The binder covers a mostly helical patch on a DUF1330 domain-containing protein from Rhodobacterales. One target helix presents aromatic and aliphatic side chains flanked by acidic ones, and the strands beside it contribute arginines. Every structure and binding outcome here comes from computational prediction, and none has been measured in an assay.

Target sequence: MEDEFGQSFVNSPPFHRDGPKRGYWVISIRILDEARYFTYLEAAIDAIDSLGGRMVIRSPEVIVGVGTPKPRLVVVEFGSLADAQKAFEDIAQQTAMLLYEGIAEYDLAIVEGYDDFG

Starting minibinder, 72 residues: NKEEELEKLIRKFENIAEFYAESLESIVEKHENEGMSDEEFEESLEKLGKSFLEYKEKIVKKFEEVLKREEQ

Folding the sequences together gives this model.
């Protein structure tokens, strides 16, 4: 692969993608009660599957560059921001219970991918 | 179709089994390095094992149900 060997790797703008921008859950987690978190994970996997999501980063360990990030990072990709939002609606109540009952400390952000479709 | 359903069940089980293994490691680390008592350690392992066993039974039942269907 490569780059400057007879193919501009893309011609360039190499970072444009065709098609609609993807949606993402970006999640950082500290699990406090693994057994109770288990039920939430089952529901989250069902929500991801129902809208064609896929886990693109799943890290049980985070290498700290600076600061104090939580010890687990997960990123889930969906076909669109709307899909990511809808999938979260399916588990929002369970997510609230995790925080209320001290089962996990976590942040979940729902964001759109960085692409230019024209 | 039946094959796609079975593949989804297998993938789901694999994801949950990975979480179980990671959770065992986390509980061991808490016991070794973060002050979890012996009693808390045994209770945590027992609760986690029970949760995984219940999930496994659910998945096996679903797998058996898919296998029993007539093929189309």
């Amino acid at each position: 692969m490569e780059d400057e060997f007879g193919q501009s790797f893309v011609n360039s703008p190499p970072f444009h993608r065709d098609g609609p921008k993807r949606g993402y859950w970006v999640i950082s987690i500290r699990i406090l009660d693994e057994a109770r978190y288990f039920t939430y994970l089952e529901a989250a996997i069902d929500a991801i599957d129902s809208l064609g999501g896929r886990m693109v980063i799943r890290s049980p360990e985070v290498i700290v560059g600076v600061g104090t990030p939580k010890p687990r990072l997960v990123v889930v990709e969906f076909g669109s921001l709307a899909d990511a939002q809808k999938a979260f609606e399916d588990i929002a109540q369970q997510t609230a219970m995790l925080l209320y009952e001290g089962i996990a400390e976590y942040d979940l952000a729902i964001v759109e991918g960085y692409d230019d479709f024209g | 179709n039946k094959e796609e359903e079975l593949e989804k069940l297998i993938r789901k089980f694999e994801n949950i089994a990975e979480f179980y293994a990671e959770s065992l490691e986390s509980i061991v680390e808490k016991h070794e390095n973060e002050g979890m008592s012996d009693e808390e350690f045994e209770e945590s392992l027992e609760k986690l094992g029970k949760s995984f066993l219940e999930y496994k039974e659910k998945i096996v039942k679903k797998f058996e149900e898919v296998l029993k269907r007539e093929e189309q």

The binder's first helix lays Ile16 and Phe19 against target Phe38 and Leu41. Around them, binder Lys12 pairs with target Asp46, binder Glu18 and Glu22 with target Arg58, and binder Ser26 and Lys30 with target Glu34. Its second helix gathers Leu48, Ser51, Phe52 and Tyr55 around target Phe38. All substitutions are in the binder, and each variant is compared with the parent sequence, meaning the best design up to that point.

S23G, when placed in the starting sequence, favorably shifts predicted binding. Binder Ser23 rests against target Glu34, whereas glycine hardly reaches it. Binder Ser26 now fits against Glu34, and target Arg58 gains a backbone hydrogen bond with binder Asn15 and packing from binder Glu18. Glycine usually costs helix stability, but removing the side chain may let this helix settle better on the target. S23G is carried forward.

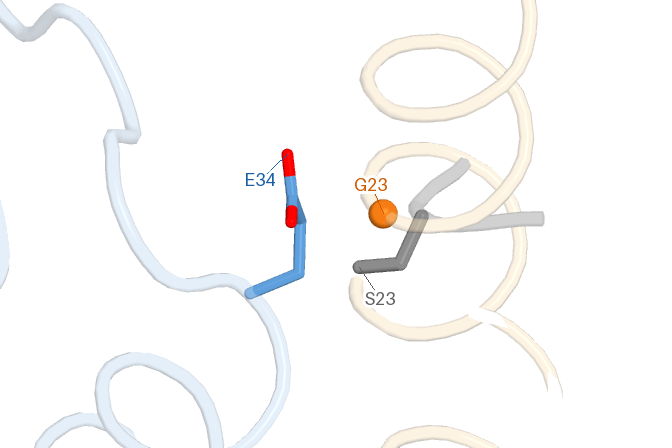
S23G beside target Glu34, with the old side chain in gray, the new residue in orange and the target's residues in blue. Only one of the repeated predictions is pictured each time, with dashes for its possible hydrogen bonds; some don't hold up in repeat predictions, and the text doesn't count them.

Once E22N is introduced, the design is predicted to become a far weaker binder. Binder Glu22 forms a salt bridge with target Arg58 and lies against target Pro60 and Arg72. With asparagine, the binder cannot be placed reliably. A shorter, neutral side chain presumably serves this basic patch poorly, and Glu22 stays.

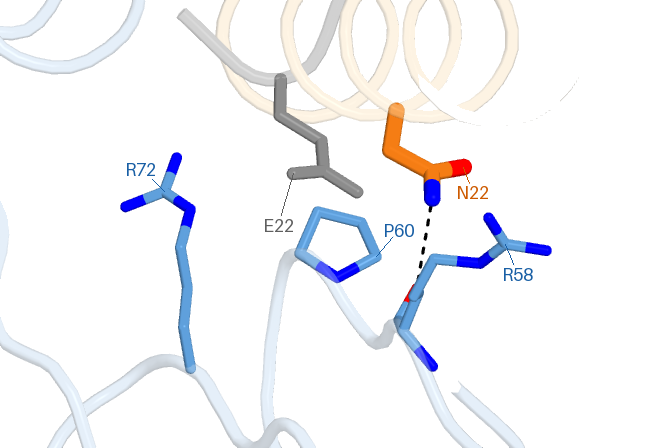
E22N with target Arg58, Pro60 and Arg72.

The computed outcome for E22Q/S26D, with the parent sequence as the point of comparison, is a large loss. No dependable binding arrangement emerges. Glutamine keeps the length of binder Glu22 without its charge, while aspartate puts an acid where binder Ser26 hydrogen bonds to target Glu34. Either could be damaging, and this variant cannot separate them. Neither is kept.

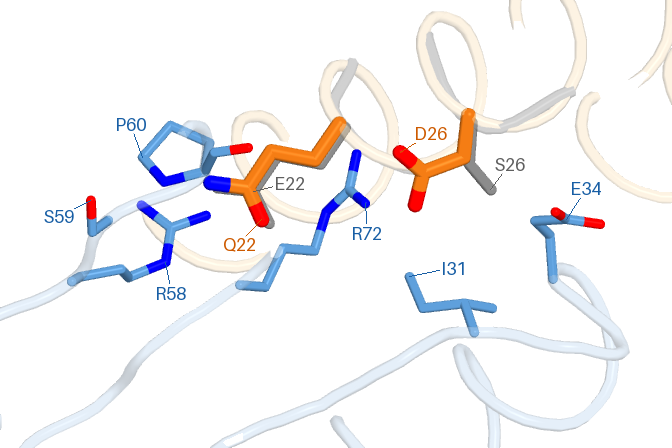
E22Q/S26D laid onto the earlier design's pose, with target residues including Glu34, Arg58 and Arg72.

According to the prediction, S26G makes the binder much worse at holding the target. Glycine removes the hydroxyl that bonds to target Glu34, and the binder's position becomes uncertain. The missing bond is a plausible cause, perhaps compounded by a second glycine one turn from binder Gly23. The substitution is dropped.

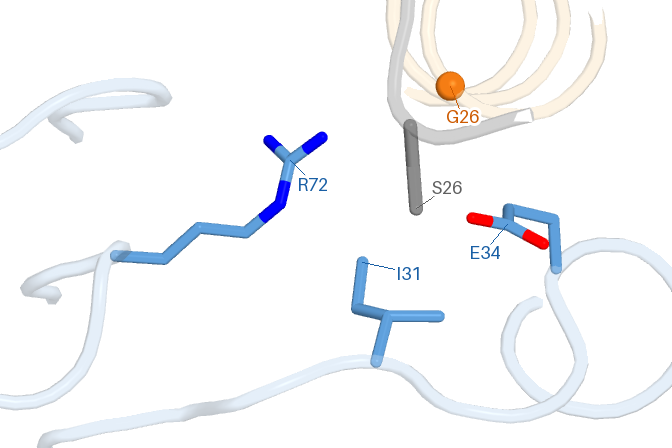
S26G with target Ile31, Glu34 and Arg72.

S26K, when placed in the parent sequence, shifts predicted binding very unfavorably. Lysine could in principle replace the serine's hydrogen bond with a salt bridge to target Glu34, but no trustworthy complex results. It may be too long for the site, or its charge may sit badly near target Arg72. The parent sequence is unchanged.

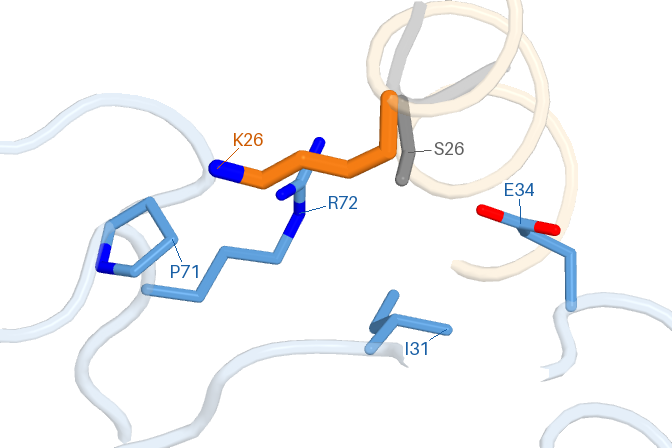
S26K laid onto the earlier design's pose, near target Ile31, Glu34, Pro71 and Arg72.

With S26A introduced, the design is expected to bind far more weakly, and again its placement is unresolved. Alanine is small and favors helices, so neither bulk nor backbone flexibility explains this result well. Glycine, lysine and alanine all lack the serine hydroxyl, which points to its hydrogen bond with target Glu34 as the important feature. Binder Ser26 stays.

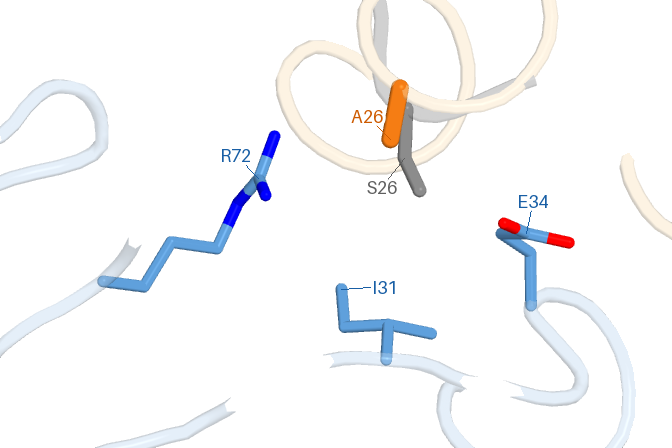
S26A laid onto the earlier design's pose, near target Ile31, Glu34 and Arg72.

The predicted outcome for I16M against the parent sequence is a gain. Binder Ile16 contacts target Phe38 and Ile45, while methionine contacts target Phe38, Leu41 and Glu42. Its longer, unbranched chain probably follows the surface of the target helix more easily, including the nonpolar stem of the glutamate. I16M joins the parent sequence.

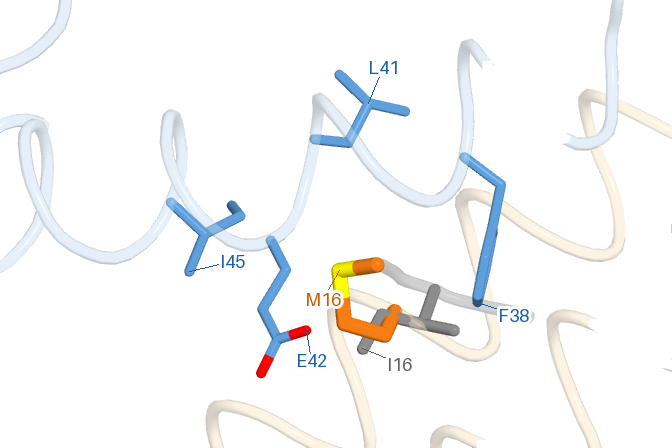
I16M with target Phe38, Leu41, Glu42 and Ile45.

In the prediction, M16A makes the binder worse at holding the target. Alanine still touches target Phe38 but falls short of Leu41 and Glu42. On the second helix, binder Leu48 also loses target Glu34, and binder Lys58 loses its salt bridge to target Glu42. Filling this central space seems to help seat both helices, so methionine is retained.

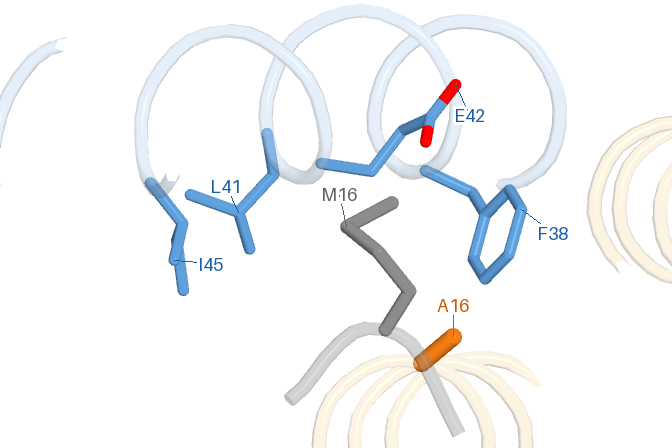
M16A with target Phe38, Leu41, Glu42 and Ile45.

Placing K12F in the parent sequence shifts modelled binding sharply for the worse. Binder Lys12, early in the first helix, forms a salt bridge with target Asp46, and the phenylalanine variant has no reliable position on the target. Although target Ile45 offers some nonpolar surface, the surroundings are largely acidic and likely favor a positive charge. K12F is discarded.

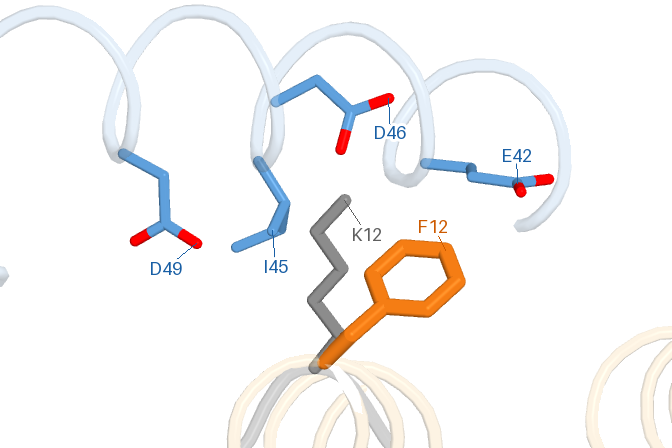
K12F laid onto the earlier design's pose, near target Glu42, Ile45, Asp46 and Asp49.

Once E18R/I27V is introduced, the design becomes a weaker binder in the model. The salt bridge from binder Glu18 to target Arg58 gives way to an arginine lying against another arginine. Binder Val27 touches target Glu34 as isoleucine does, and binder Glu22 gains contact with target Arg72. Charge repulsion is the likelier cause, although neither substitution is tested alone. Both are left behind.

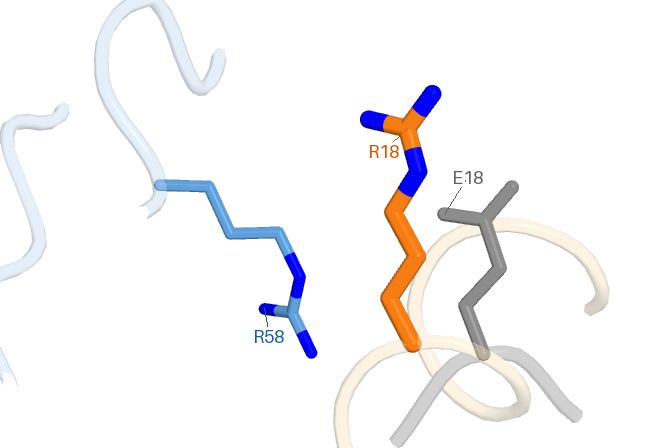
The E18R substitution beside target Arg58.

For E25W, the computed outcome relative to the parent sequence is a loss. Binder position 25 lies at the rim, where glutamate and tryptophan alike only graze target Arg72. Elsewhere, binder Met16 gains target Ile45, but binder Glu22 loses its salt bridge to target Arg58. The large ring may disturb the neighboring charge pairing while adding little of its own, and it is not kept.

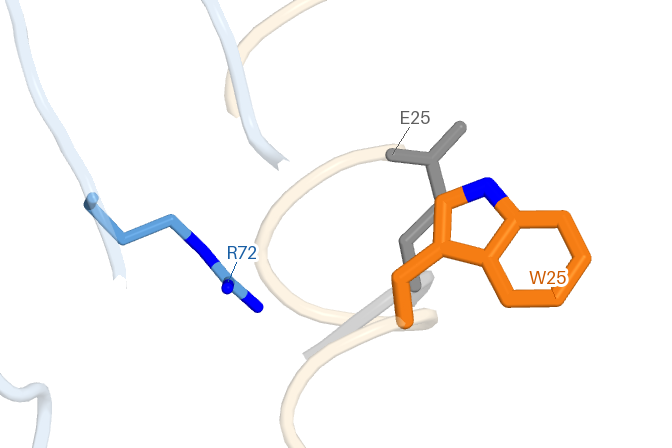
E25W beside target Arg72.

According to the prediction, L48Y leaves the binder worse at holding the target. Binder Leu48, on the second helix, meets target Glu34 and Phe38. Tyrosine keeps these and adds target Ala35, but binder Ser51 loses touch with Phe38. The larger ring may crowd the local fit, so touching more of the target need not help. Leucine stays.

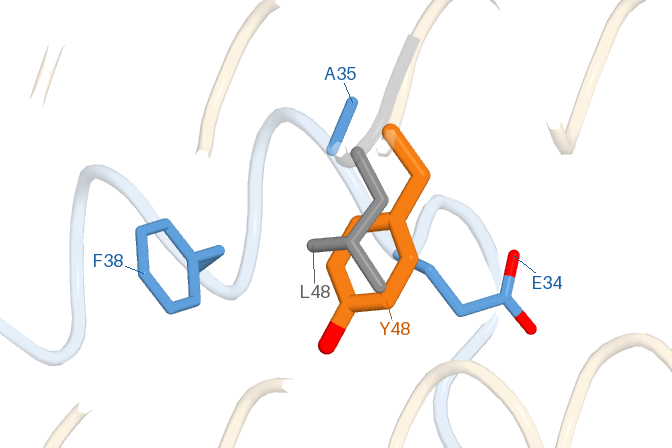
L48Y with target Glu34, Ala35 and Phe38.

K12H, when placed in the parent sequence, shifts predicted binding very unfavorably. Histidine is shorter than lysine and mostly neutral, making it a poor salt bridge partner for target Asp46, and the complex cannot be modelled with confidence. Together with K12F, this suggests that the position needs reach and positive charge. Binder Lys12 remains.

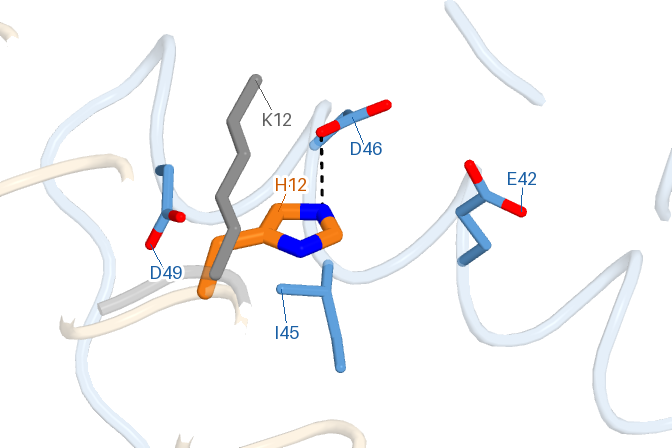
K12H with target Glu42, Ile45, Asp46 and Asp49.

Once S51R is introduced, the design is predicted to be neither a noticeably tighter nor a weaker binder. Binder Ser51 touches target Phe38. Arginine preserves that, lies along target Ala35, and hydrogen bonds to the Ala35 backbone and to target Thr39. The added contacts bring no evident benefit, possibly because they compete with water and restrain a flexible side chain. The parent sequence keeps serine.

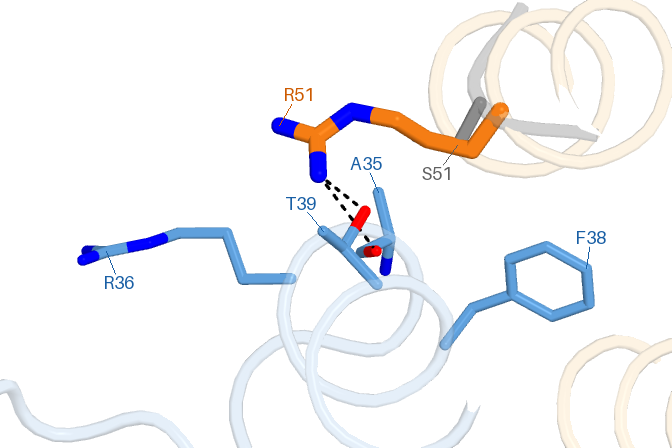
S51R with target Ala35, Arg36, Phe38 and Thr39.

The modelled outcome for N15I, measured against the parent sequence, is a gain. Binder Asn15 only brushes target Arg58, whereas isoleucine settles against target Ile45, plausibly a better match for that nonpolar surface. Binder Lys8 gains a salt bridge to target Asp49, and binder Lys12 gains one to target Glu42 along with contact to Ile45. In exchange, binder Phe19 loses target Ile45 and Arg58, and a backbone hydrogen bond between binder Glu22 and target Arg72 disappears. N15I is carried forward.

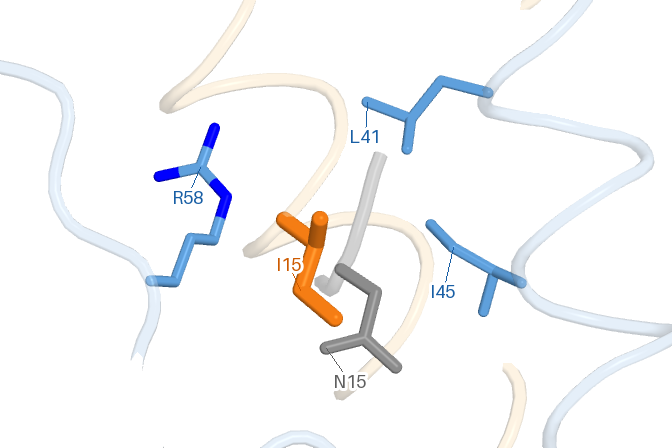
N15I with target Leu41, Ile45 and Arg58.

The prediction has S51D making the binder much worse at holding the target. Aspartate touches target Phe38 just as serine does, but binder Lys47 loses a salt bridge to target Asp33 and binder Leu48 loses target Glu34. An added negative charge may push the second helix away from this acidic stretch. S51D is dropped.

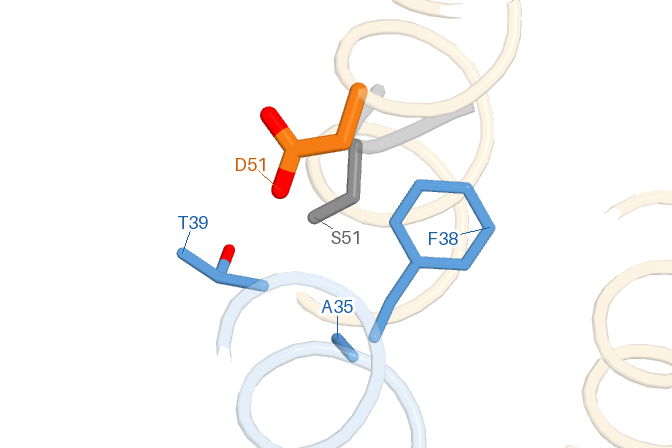
S51D with target Ala35, Phe38 and Thr39.

S51Q, when placed in the parent sequence, leaves predicted binding about where it is. Glutamine keeps the contact with target Phe38 and adds a hydrogen bond to target Thr39. Since serine, arginine and glutamine fare similarly, the trouble with aspartate is more likely charge than size. Serine again stays.

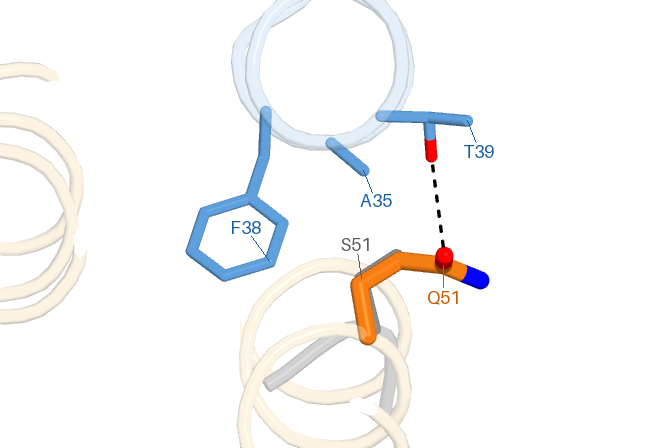
S51Q with target Ala35, Phe38 and Thr39.

With F19H introduced, the design is expected to bind about as tightly as the parent sequence. Binder Phe19 contacts target Ile31, Tyr37, Phe38, Leu41 and Arg72, of which histidine retains only Tyr37 and Leu41. Binder Lys30 also loses its hydrogen bond to the backbone of target Leu32. The contacts do not explain why this costs so little. Phenylalanine is retained.

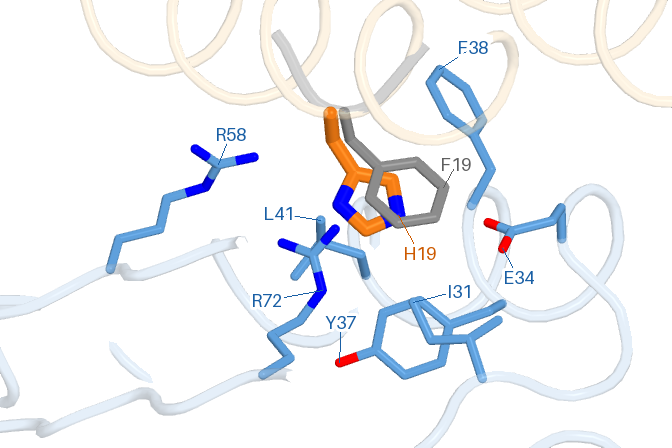
F19H among target residues including Ile31, Tyr37, Phe38, Leu41 and Arg72.

The predicted outcome for Y55F/V60D, compared with the parent sequence, is a gain. Binder Phe55 meets target Phe38 and Glu42 as tyrosine does, and binder position 60 makes no lasting target contact as either valine or aspartate. The salt bridges from binder Lys8 to target Asp49 and from binder Lys12 to target Glu42 disappear, as does packing between binder Ser26 and target Glu34. These changes do not account for the improvement, and neither substitution can take the credit alone. Both are kept.

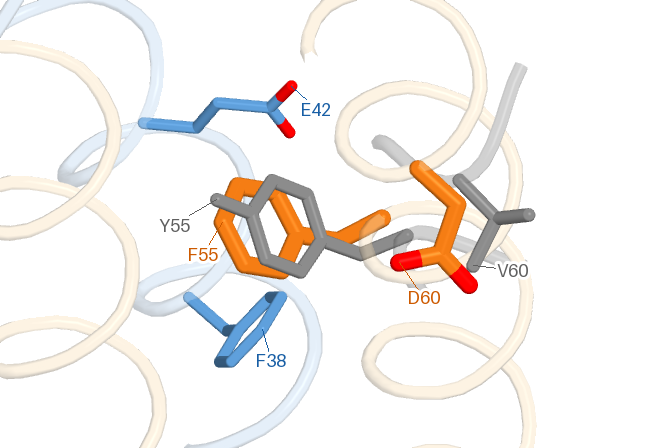
Y55F/V60D with target Phe38 and Glu42.

The best design overall carries N15I/I16M/S23G/Y55F/V60D. It is predicted to bind far better than the starting design, and its interface is modelled with confidence.

Final sequence: NKEEELEKLIRKFEIMAEFYAEGLESIVEKHENEGMSDEEFEESLEKLGKSFLEFKEKIDKKFEEVLKREEQ

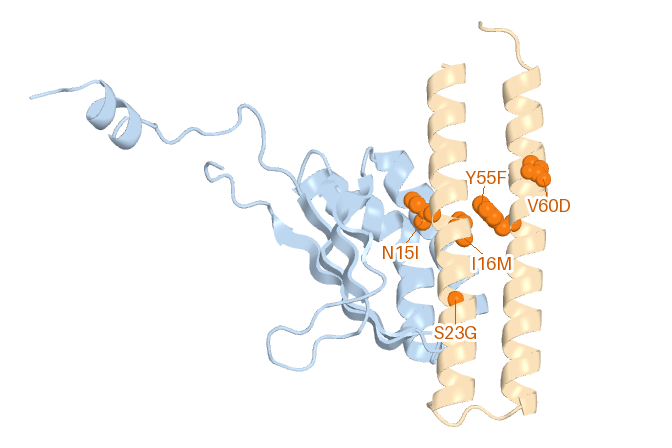
The whole final complex, with the target in pale blue, the binder in pale orange and the side chains that differ from the start as orange spheres.

Against this target, the predictions favor a nonpolar center over target Phe38, Leu41 and Ile45. On the binder's first helix, that means isoleucine at 15, a long flexible methionine at 16 and a ring at 19, where histidine does about as well as phenylalanine. On the second helix, binder Leu48, Phe52 and Phe55 surround target Phe38, although position 52 is never varied and Phe55 is tested only together with Asp60.

The polar positions around that center appear the least forgiving. The predictions favor binder Lys12 facing target Asp46, binder Glu22 facing target Arg58 and Arg72, and binder Ser26 bonding to target Glu34, with glycine at 23 close by. Binder Glu18 is probably worth keeping opposite target Arg58 too. Binder position 51 accepts serine, glutamine or arginine, but aspartate is strongly disfavored. The other binder changes the predictions argue against are replacing Lys12 with a ring, removing the charge at 22 or the hydroxyl at 26, shrinking 16 to alanine, and adding bulky aromatics at 25 or 48.